Designing a minibinder against phosphoglycolate phosphatase

The target is phosphoglycolate phosphatase from Corynebacterium, and the sequence used here may be one domain of the protein.

Target sequence: MTALLFDLYGVLMEGRTAEGCRRVEVAAGVSDVDALWTAYHQLRPAYEVGAHSDQHWWEKVAAFAGAPELDVEAAITADWETLMNPFYENVDTVLKLHDAGYTCGVVGDLPVSIAERLRARQEWLDEFDAVIFSCDIGVRQPDTRVYTVAVDAMGATASDTIFFDDDPAHVAAAKAAGLQGRVFTSVADIAEL

Starting binder, 91 residues: MRRRRRRRVFLFIKNRGENSIYAFRIHLGSEESGVKLKDLLERQGVDLEEAEAVYAVIVGAEDAEELKRILESNAEELRREYPRLRVVVRR

The predicted pose of the binder on its target:
Amino acid sequence: MTALLFDLYGVLMEGRTAEGCRRVEVAAGVSDVDALWTAYHQLRPAYEVGAHSDQHWWEKVAAFAGAPELDVEAAITADWETLMNPFYENVDTVLKLHDAGYTCGVVGDLPVSIAERLRARQEWLDEFDAVIFSCDIGVRQPDTRVYTVAVDAMGATASDTIFFDDDPAHVAAAKAAGLQGRVFTSVADIAEL
Amino acid sequence: MRRRRRRRVFLFIKNRGENSIYAFRIHLGSEESGVKLKDLLERQGVDLEEAEAVYAVIVGAEDAEELKRILESNAEELRREYPRLRVVVRR
Repeated sequence: MTALLFDLYGVLMEGRTAEGCRRVEVAAGVSDVDALWTAYHQLRPAYEVGAHSDQHWWEKVAAFAGAPELDVEAAITADWETLMNPFYENVDTVLKLHDAGYTCGVVGDLPVSIAERLRARQEWLDEFDAVIFSCDIGVRQPDTRVYTVAVDAMGATASDTIFFDDDPAHVAAAKAAGLQGRVFTSVADIAEL
Repeated sequence: MRRRRRRRVFLFIKNRGENSIYAFRIHLGSEESGVKLKDLLERQGVDLEEAEAVYAVIVGAEDAEELKRILESNAEELRREYPRLRVVVRR
């Protein structure tokens, strides 16, 4: 039986838009925006595997960026608020496949507090057979354990599972774990199942 | 008669010195008063002396907040019994 595994951001949820990035910059209130994003991207992996609280992580961002003026509380709020928009058409299409009998799962890389807000706000996540977040297992993509954990949680077989992600490196990692993989560009990609 | 409550919990286990992460899909029945996280883990063959971390994640439950409180109480008991074990309960 074919199982379907989907990445979260870029497939089921919108990534942060350019306007969302500007909201984070404004909320953080830093003078050196490039330093902010350098620190953000450098430090994000540890945050996504559950290593830090929101407060502690943003304090580390401030220190790394040399930005003691950074408004930690405002940055925390802007960070999660700008990541809460589903691709509803994509979600609806996947849930129709689930209703038709496919086993469906989700993987996502995100920190604890964003994961909690997402589960509270996105009731459609409860319809999936498994939802695997990096903060809940202590590893993130492209670690192949993400995919083997997800397959096990779905009660599926790796070779009968197709992974969809807009990031080709993640698709390659899923294939290395024994799954099938396809780079996701639109909902039309799942019509070929 | 009370309605049957739908309760899904995933257990993720890391053992010290291993790269593998073990996942167990647990379907809890309608009688939540008997839930013992330790018993669930041992039934799956988890050696709590060798475990580094346990994550109990509530995935689908109509009473998720109540279940979270029950599992958090269980986790506190486990932390006391196994001080080197990291036990995390999440929704």

The site centres on a target strand, A130, V131 and I132, and the helices and loops around it. It mixes nonpolar residues such as V112, I137, V139, V149 and A153 with charged ones such as R119, D126, D129, D136 and R145.

The binder meets the site mainly with its strands. Its F10, F12 and I21 lie against nonpolar target residues, its R8, N19 and R25 form hydrogen bonds, and its Y55, V57 and R90 gather around target D136. Every structure and binding change described here is computed by a model that judges predicted interfaces, and none is measured. Each mutant is made from the best design so far and compared with it, and edited positions always belong to the binder.

1. The likely effect of R91->W is that binding gets weaker. R91, the binder's last residue, only brushes target E116 and R119. With tryptophan there, the binder cannot be placed reliably on the target. Such light contacts do not explain the loss, and the edit is dropped.

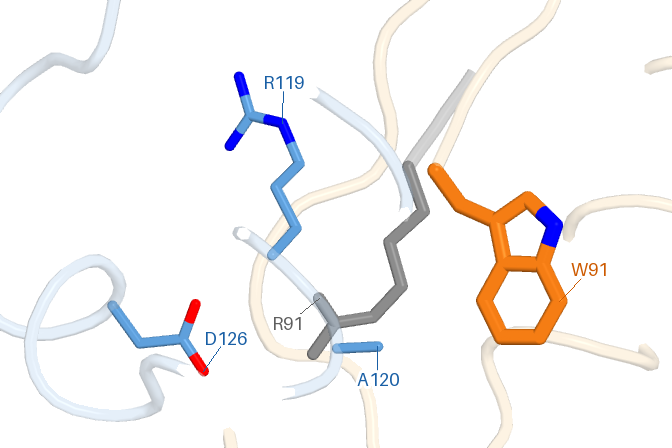
R91->W near target R119, A120 and D126, with the old side chain gray, the new one orange and target residues blue. Only one of the repeated predictions is pictured each time, with dashes for its possible hydrogen bonds; some don't hold up in repeat predictions, and the text doesn't count them.

2. In the modelled complex, V59->D is an affinity-reducing change. V59, on the binder's third strand, lightly touches target R119 and D126, and the mutant has no dependable pose. Aspartate may be costly to strip of water here, or may be repelled by target D126. Valine stays.

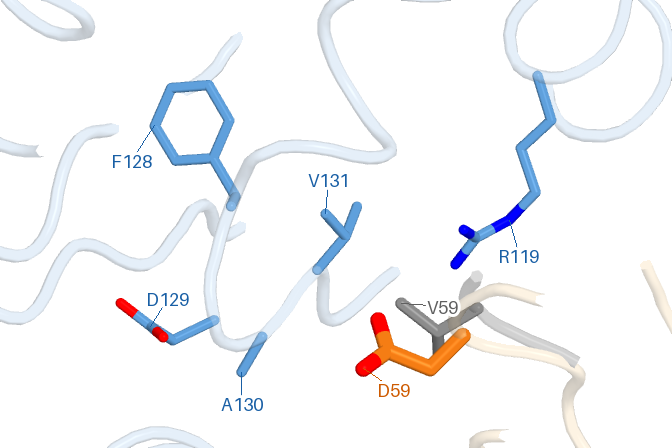
V59->D laid onto the earlier design's pose, with target R119 and F128 through V131.

3. With N19->Q and I21->R, the result is predicted to be a far looser binder than the best design so far. In the unedited binder loop, the N19 backbone hydrogen-bonds to target R145, while I21 nestles against target I137, V139 and V149. The mutant's placement is uncertain. A charge in that nonpolar patch is a plausible cause, but the edits are not separated, and both are discarded.

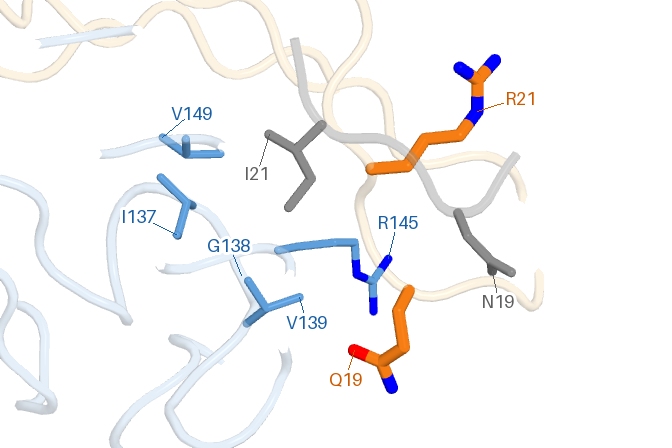
N19->Q and I21->R with target I137, V139, R145 and V149.

4. The likely effect of F10->I with R91->K is that binding gets much weaker. F10, on the binder's first strand, rests on target A130 and A153, whereas binder R91 hardly reaches the target. No convincing complex emerges for the mutant. A shorter, branched isoleucine may fail to cover what the ring covers, although the lysine could also contribute. Neither is kept.

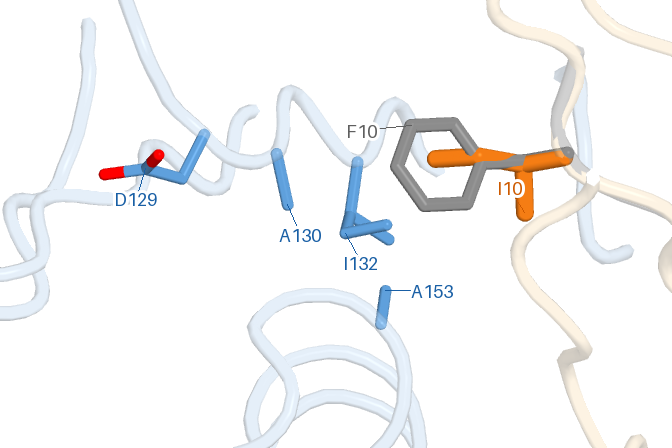
F10->I laid onto the earlier design's pose, with target D129, A130, I132 and A153.

5. In the modelled complex, Y55->K with R90->W is a strongly affinity-reducing change. Y55, on the binder's third strand, leans on target D136. R90, on its fourth, lies against target V112, hydrogen-bonds to the backbone of target C135 and forms a salt bridge with target D136. Tryptophan cannot supply that charge, which may be why the mutant lacks a reliable pose, though the lysine's share is unknown. The starting design stands.

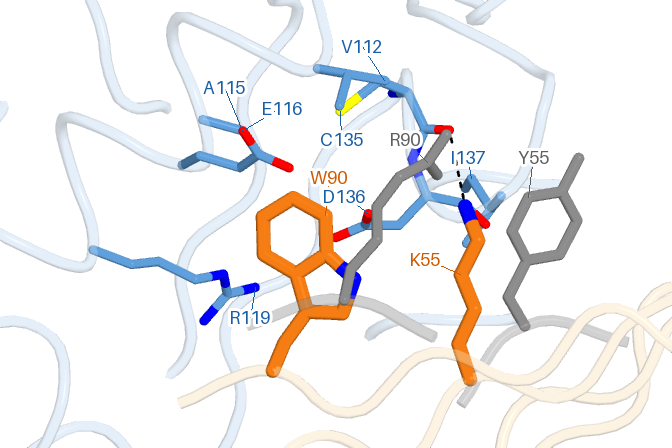
Y55->K and R90->W with target V112, E116, R119, C135, D136 and I137.

6. With N19->D and A61->S, the result is predicted to be a tighter binder than the best design so far. Both sit in binder loops. D19 retains the backbone hydrogen bond to target R145, and S61 grazes target D126 where alanine has no lasting contact. Elsewhere, binder A23 now meets target A153 and binder R25 pairs with target D129, although binder K14 comes close to the like-charged target R145. A negative charge near that arginine may help, but neither edit can be credited alone. Both are carried forward.

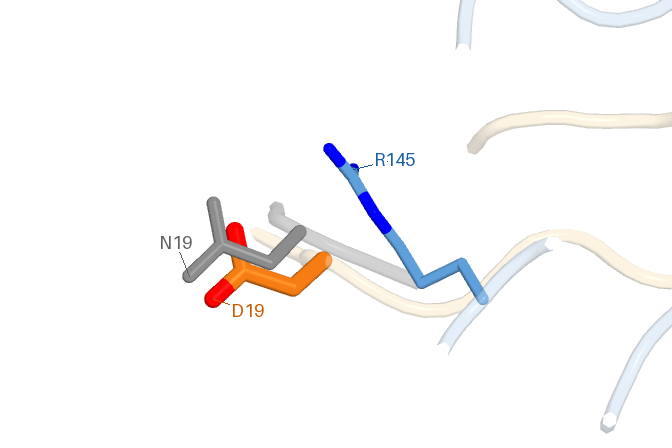
N19->D with target R145.

7. The likely effect of Y55->R is that binding gets stronger. Arginine keeps the tyrosine's contact with target D136 and adds a hydrogen bond to the backbone of target I137. Binder R5 also gains a salt bridge to target E123. A long, positive hydrogen-bond donor seems to suit this acidic spot, and R55 is carried forward.

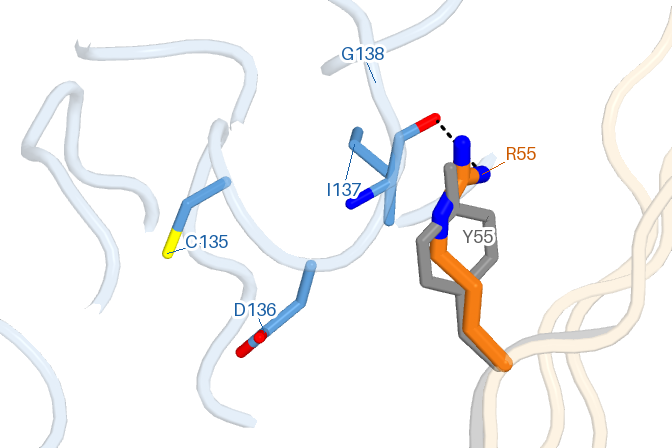
Y55->R with target C135, D136, I137 and G138.

8. In the modelled complex, F10->Q is an affinity-reducing change. Glutamine trades the ring's packing against target A130 and A153 for a hydrogen bond to the backbone of target V131. Binder R5 loses its salt bridges, and binder R8 its bond to the target F128 backbone. The new polar contact apparently does not repay these losses, so F10 stays.

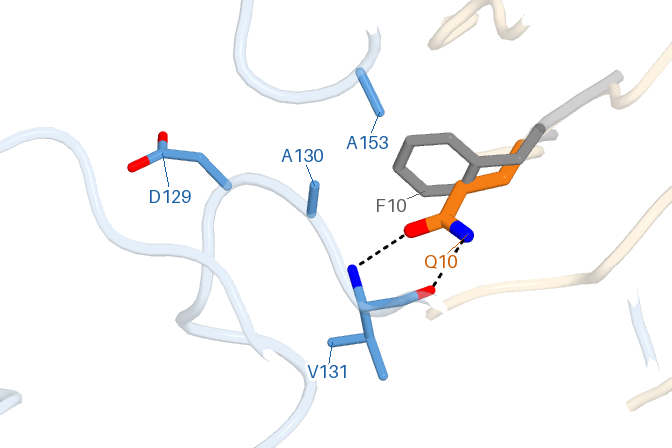
F10->Q with target D129, A130, V131 and A153.

9. With R25->F and V59->Y, the result is predicted to be a far looser binder than the best design so far. On the binder's second strand, F25 gives up arginine's hydrogen bond to the target D129 backbone and only skims target D129 and A153. Y59 reaches farther than valine, pressing on target R119 and V131 and bonding to the latter's backbone, while binder A23 loses target A153. The rings may disturb how the binder seats, but the contacts do not show which is responsible. Both are dropped.

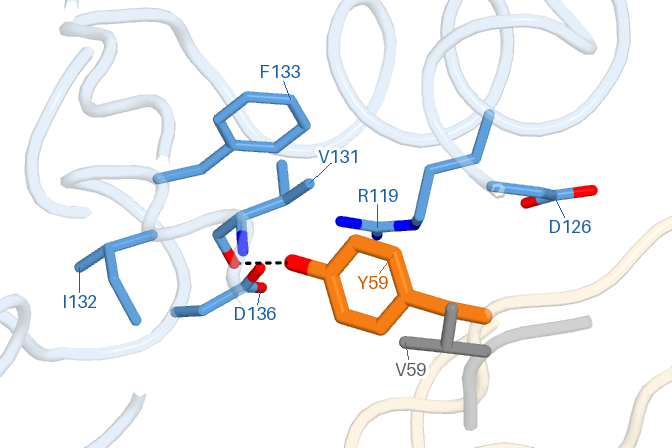
V59->Y with target R119, D126, V131, I132, F133 and D136.

10. The likely effect of R5->G with Q44->L is that binding gets weaker. Glycine removes the salt bridges from this binder loop to target E123 and D126. Position 44, in the binder's first helix, makes no lasting target contact before or after. The cost could come from the lost charge pairs or from an effect of leucine on the binder itself. Neither edit is kept.

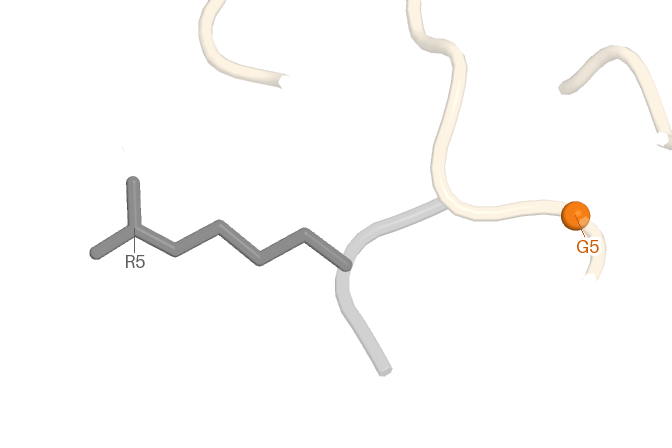
R5->G with the old binder laid onto the new pose and no target residue near enough to draw.

11. In the modelled complex, R25->K is a roughly affinity-neutral change. Lysine makes the same hydrogen bond to the target D129 backbone as arginine. Binder R5 loses its salt bridges to target E123 and D126 without evident cost, which suggests that they matter little. The edit is not adopted.

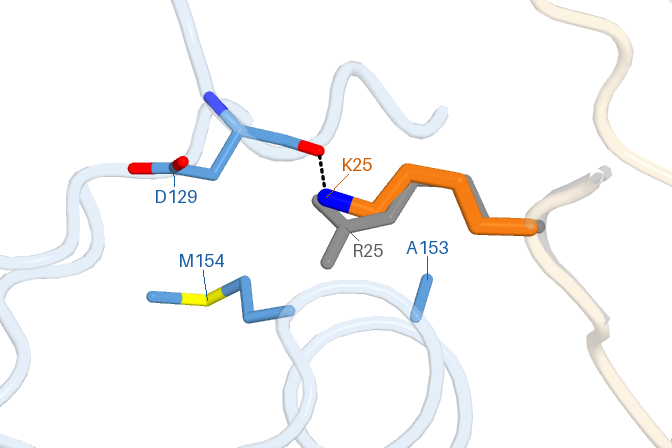
R25->K with target D129, A153 and M154.

12. With R90->D, the result is predicted to be a far looser binder than the best design so far. The arginine engages target V112, C135 and D136, and without it no trustworthy pose is found. This single edit isolates the position's importance. Aspartate is probably too short for those contacts, and it would face target D136 with a like charge. R90 stays.

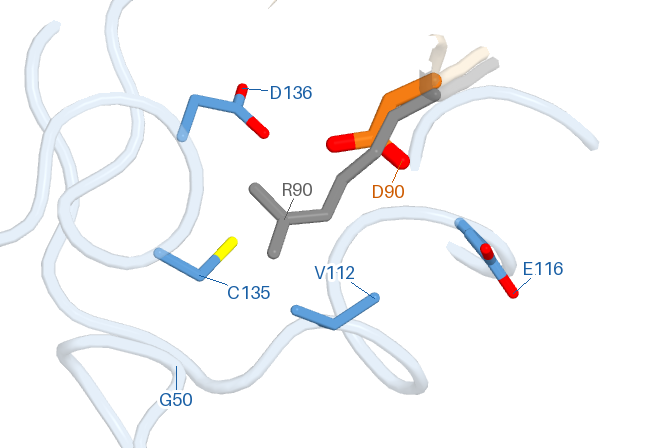
R90->D with target V112, E116, C135 and D136.

13. The likely effect of V59->M is that binding gets stronger. Valine only grazes target D126, whereas methionine settles against target V131, although binder R5 loses its bridge to target E123. Methionine plausibly works because it offers nonpolar reach without aspartate's charge or tyrosine's rigid bulk. M59 is carried forward.

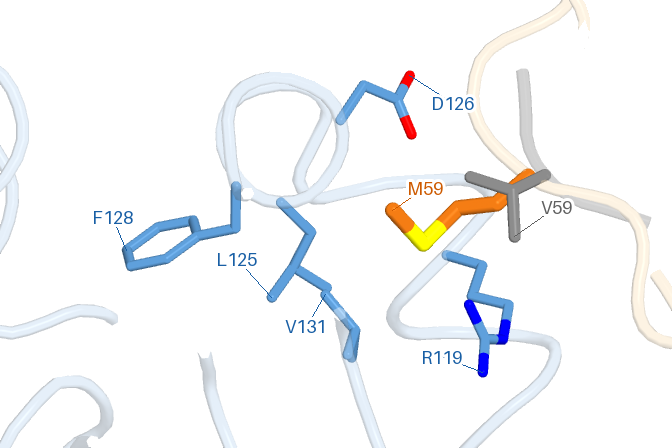
V59->M with target R119, L125, D126, F128 and V131.

14. In the modelled complex, F10->R with R90->H is a strongly affinity-reducing change. The mutant cannot be positioned with confidence. One edit puts a charge where the ring meets target A130 and A153, and the other leaves a shorter, mostly neutral side chain opposite target D136. Either could account for the loss, and both are discarded.

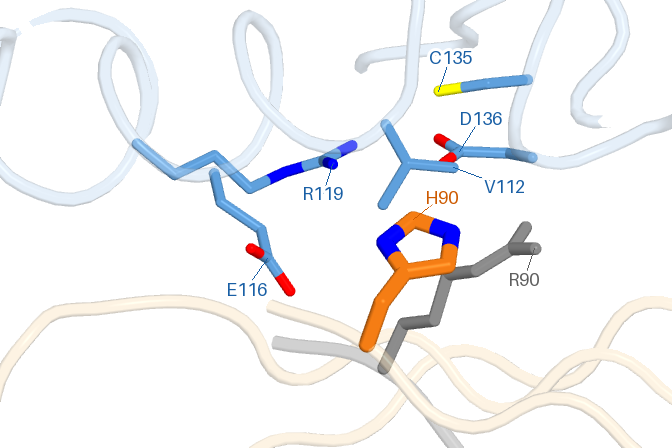
R90->H with target V112, E116, R119, C135 and D136.

15. With R5->G alone, the result is predicted to be about as tight a binder as the best design so far. In this design R5 merely brushes target D126, so glycine, with no stable contact, gives up little. The contrast with mutant 10 could reflect either the absence of Q44->L or the changed contacts of R5. The edit is not adopted.

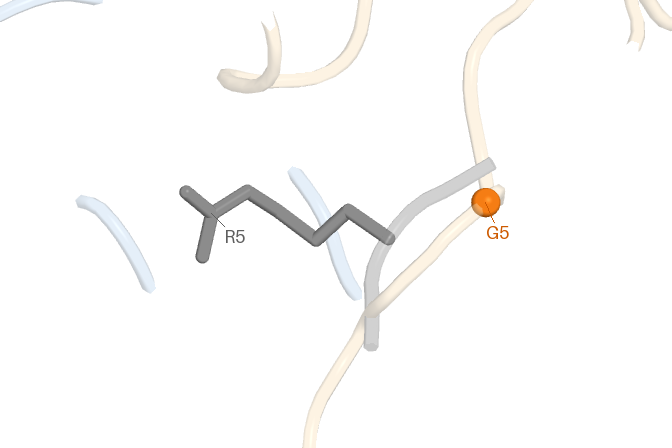
R5->G with the old binder laid onto the new pose and no target residue within drawing range.

16. The likely effect of R25->I with A53->W is that binding gets stronger. I25 exchanges a hydrogen bond and salt bridge with target D129 for packing against target A130 and A153. On the binder's third strand, W53 reaches target I137, where alanine makes no steady contact. Binder F10 shifts from target A153 to V131, binder R55 bonds to the target D136 backbone, and binder V57 meets target R119. Broader nonpolar coverage is a reasonable explanation, though neither edit is tested alone. Both are carried forward.

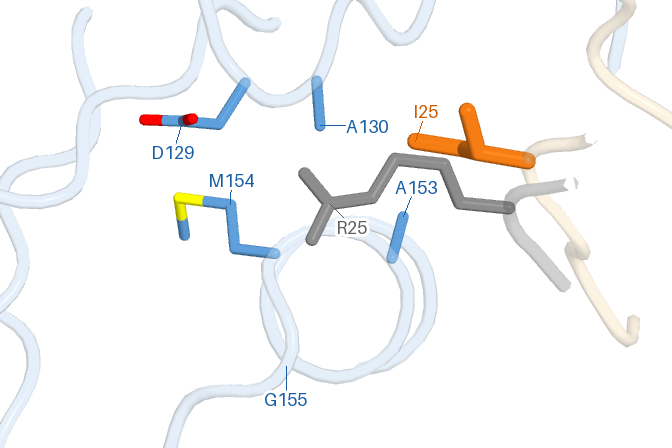
R25->I with target D129, A130, A153, M154 and G155.

17. In the modelled complex, F10->L with R55->M is an affinity-reducing change. L10 only skims target V131, where the ring covers target A130 and V131. M55 still rests on target D136 but loses the hydrogen bond to its backbone. Binder M59 loses target R119, while binder A23 gains target A153 and binder R91 bonds to the target R119 backbone. Those gains apparently fall short, and either edit may bear the cost. Neither is kept.

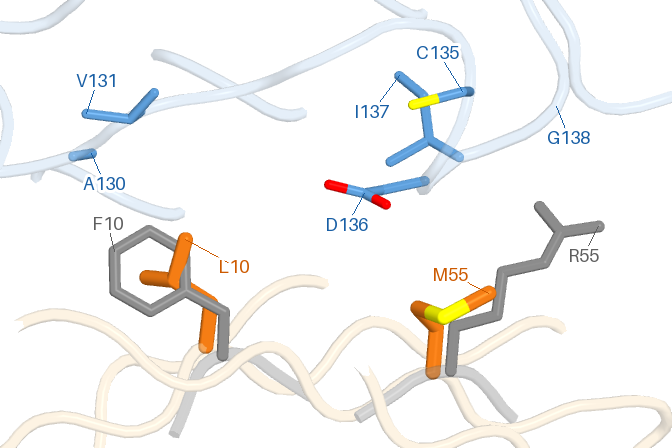
F10->L and R55->M with target A130, V131, C135, D136 and I137.

The best design overall is mutant 16, which carries N19->D, R25->I, A53->W, Y55->R, V59->M and A61->S. It is predicted to bind far better than the starting design, and its interface is modelled with confidence.

Final sequence: MRRRRRRRVFLFIKNRGEDSIYAFIIHLGSEESGVKLKDLLERQGVDLEEAEWVRAVIMGSEDAEELKRILESNAEELRREYPRLRVVVRR

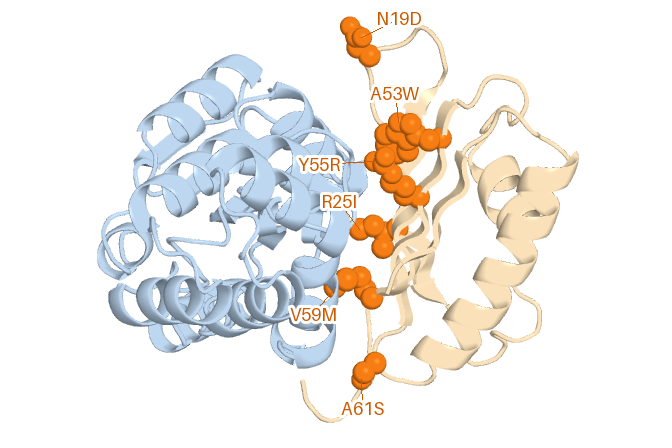
The whole final complex, with the target pale blue, the binder pale orange and side chains that differ from the start as orange spheres.

The predictions favor a binder that covers the target's nonpolar surface broadly. Binder F10 and I25 share the stretch formed by target A130, V131 and A153, and every mutant that replaces F10 fares worse. Binder F12, I21 and W53 surround target I137, although F12 is never varied and I25 and W53 are supported only as a pair. At binder position 59, a flexible nonpolar side chain is favored, with methionine finally lying against target R119, L125 and V131.

Around this core, the predictions favor long, positive hydrogen-bond donors facing target D136, namely binder R90 and R55, each supported by a single edit. Binder R8, also never varied, bonds to the backbone of target D126, F128 and D129, and binder D19 places a negative residue beside target R145. Binder R5 appears dispensable where it only grazes the target. The changes to avoid are taking arginine from binder position 90, giving up the ring at 10, placing tryptophan at 91, and putting a charge at 59 or, less certainly, at 21. Aromatic rings at 25 and 59 together are also disfavored, even though the tyrosine makes new contacts.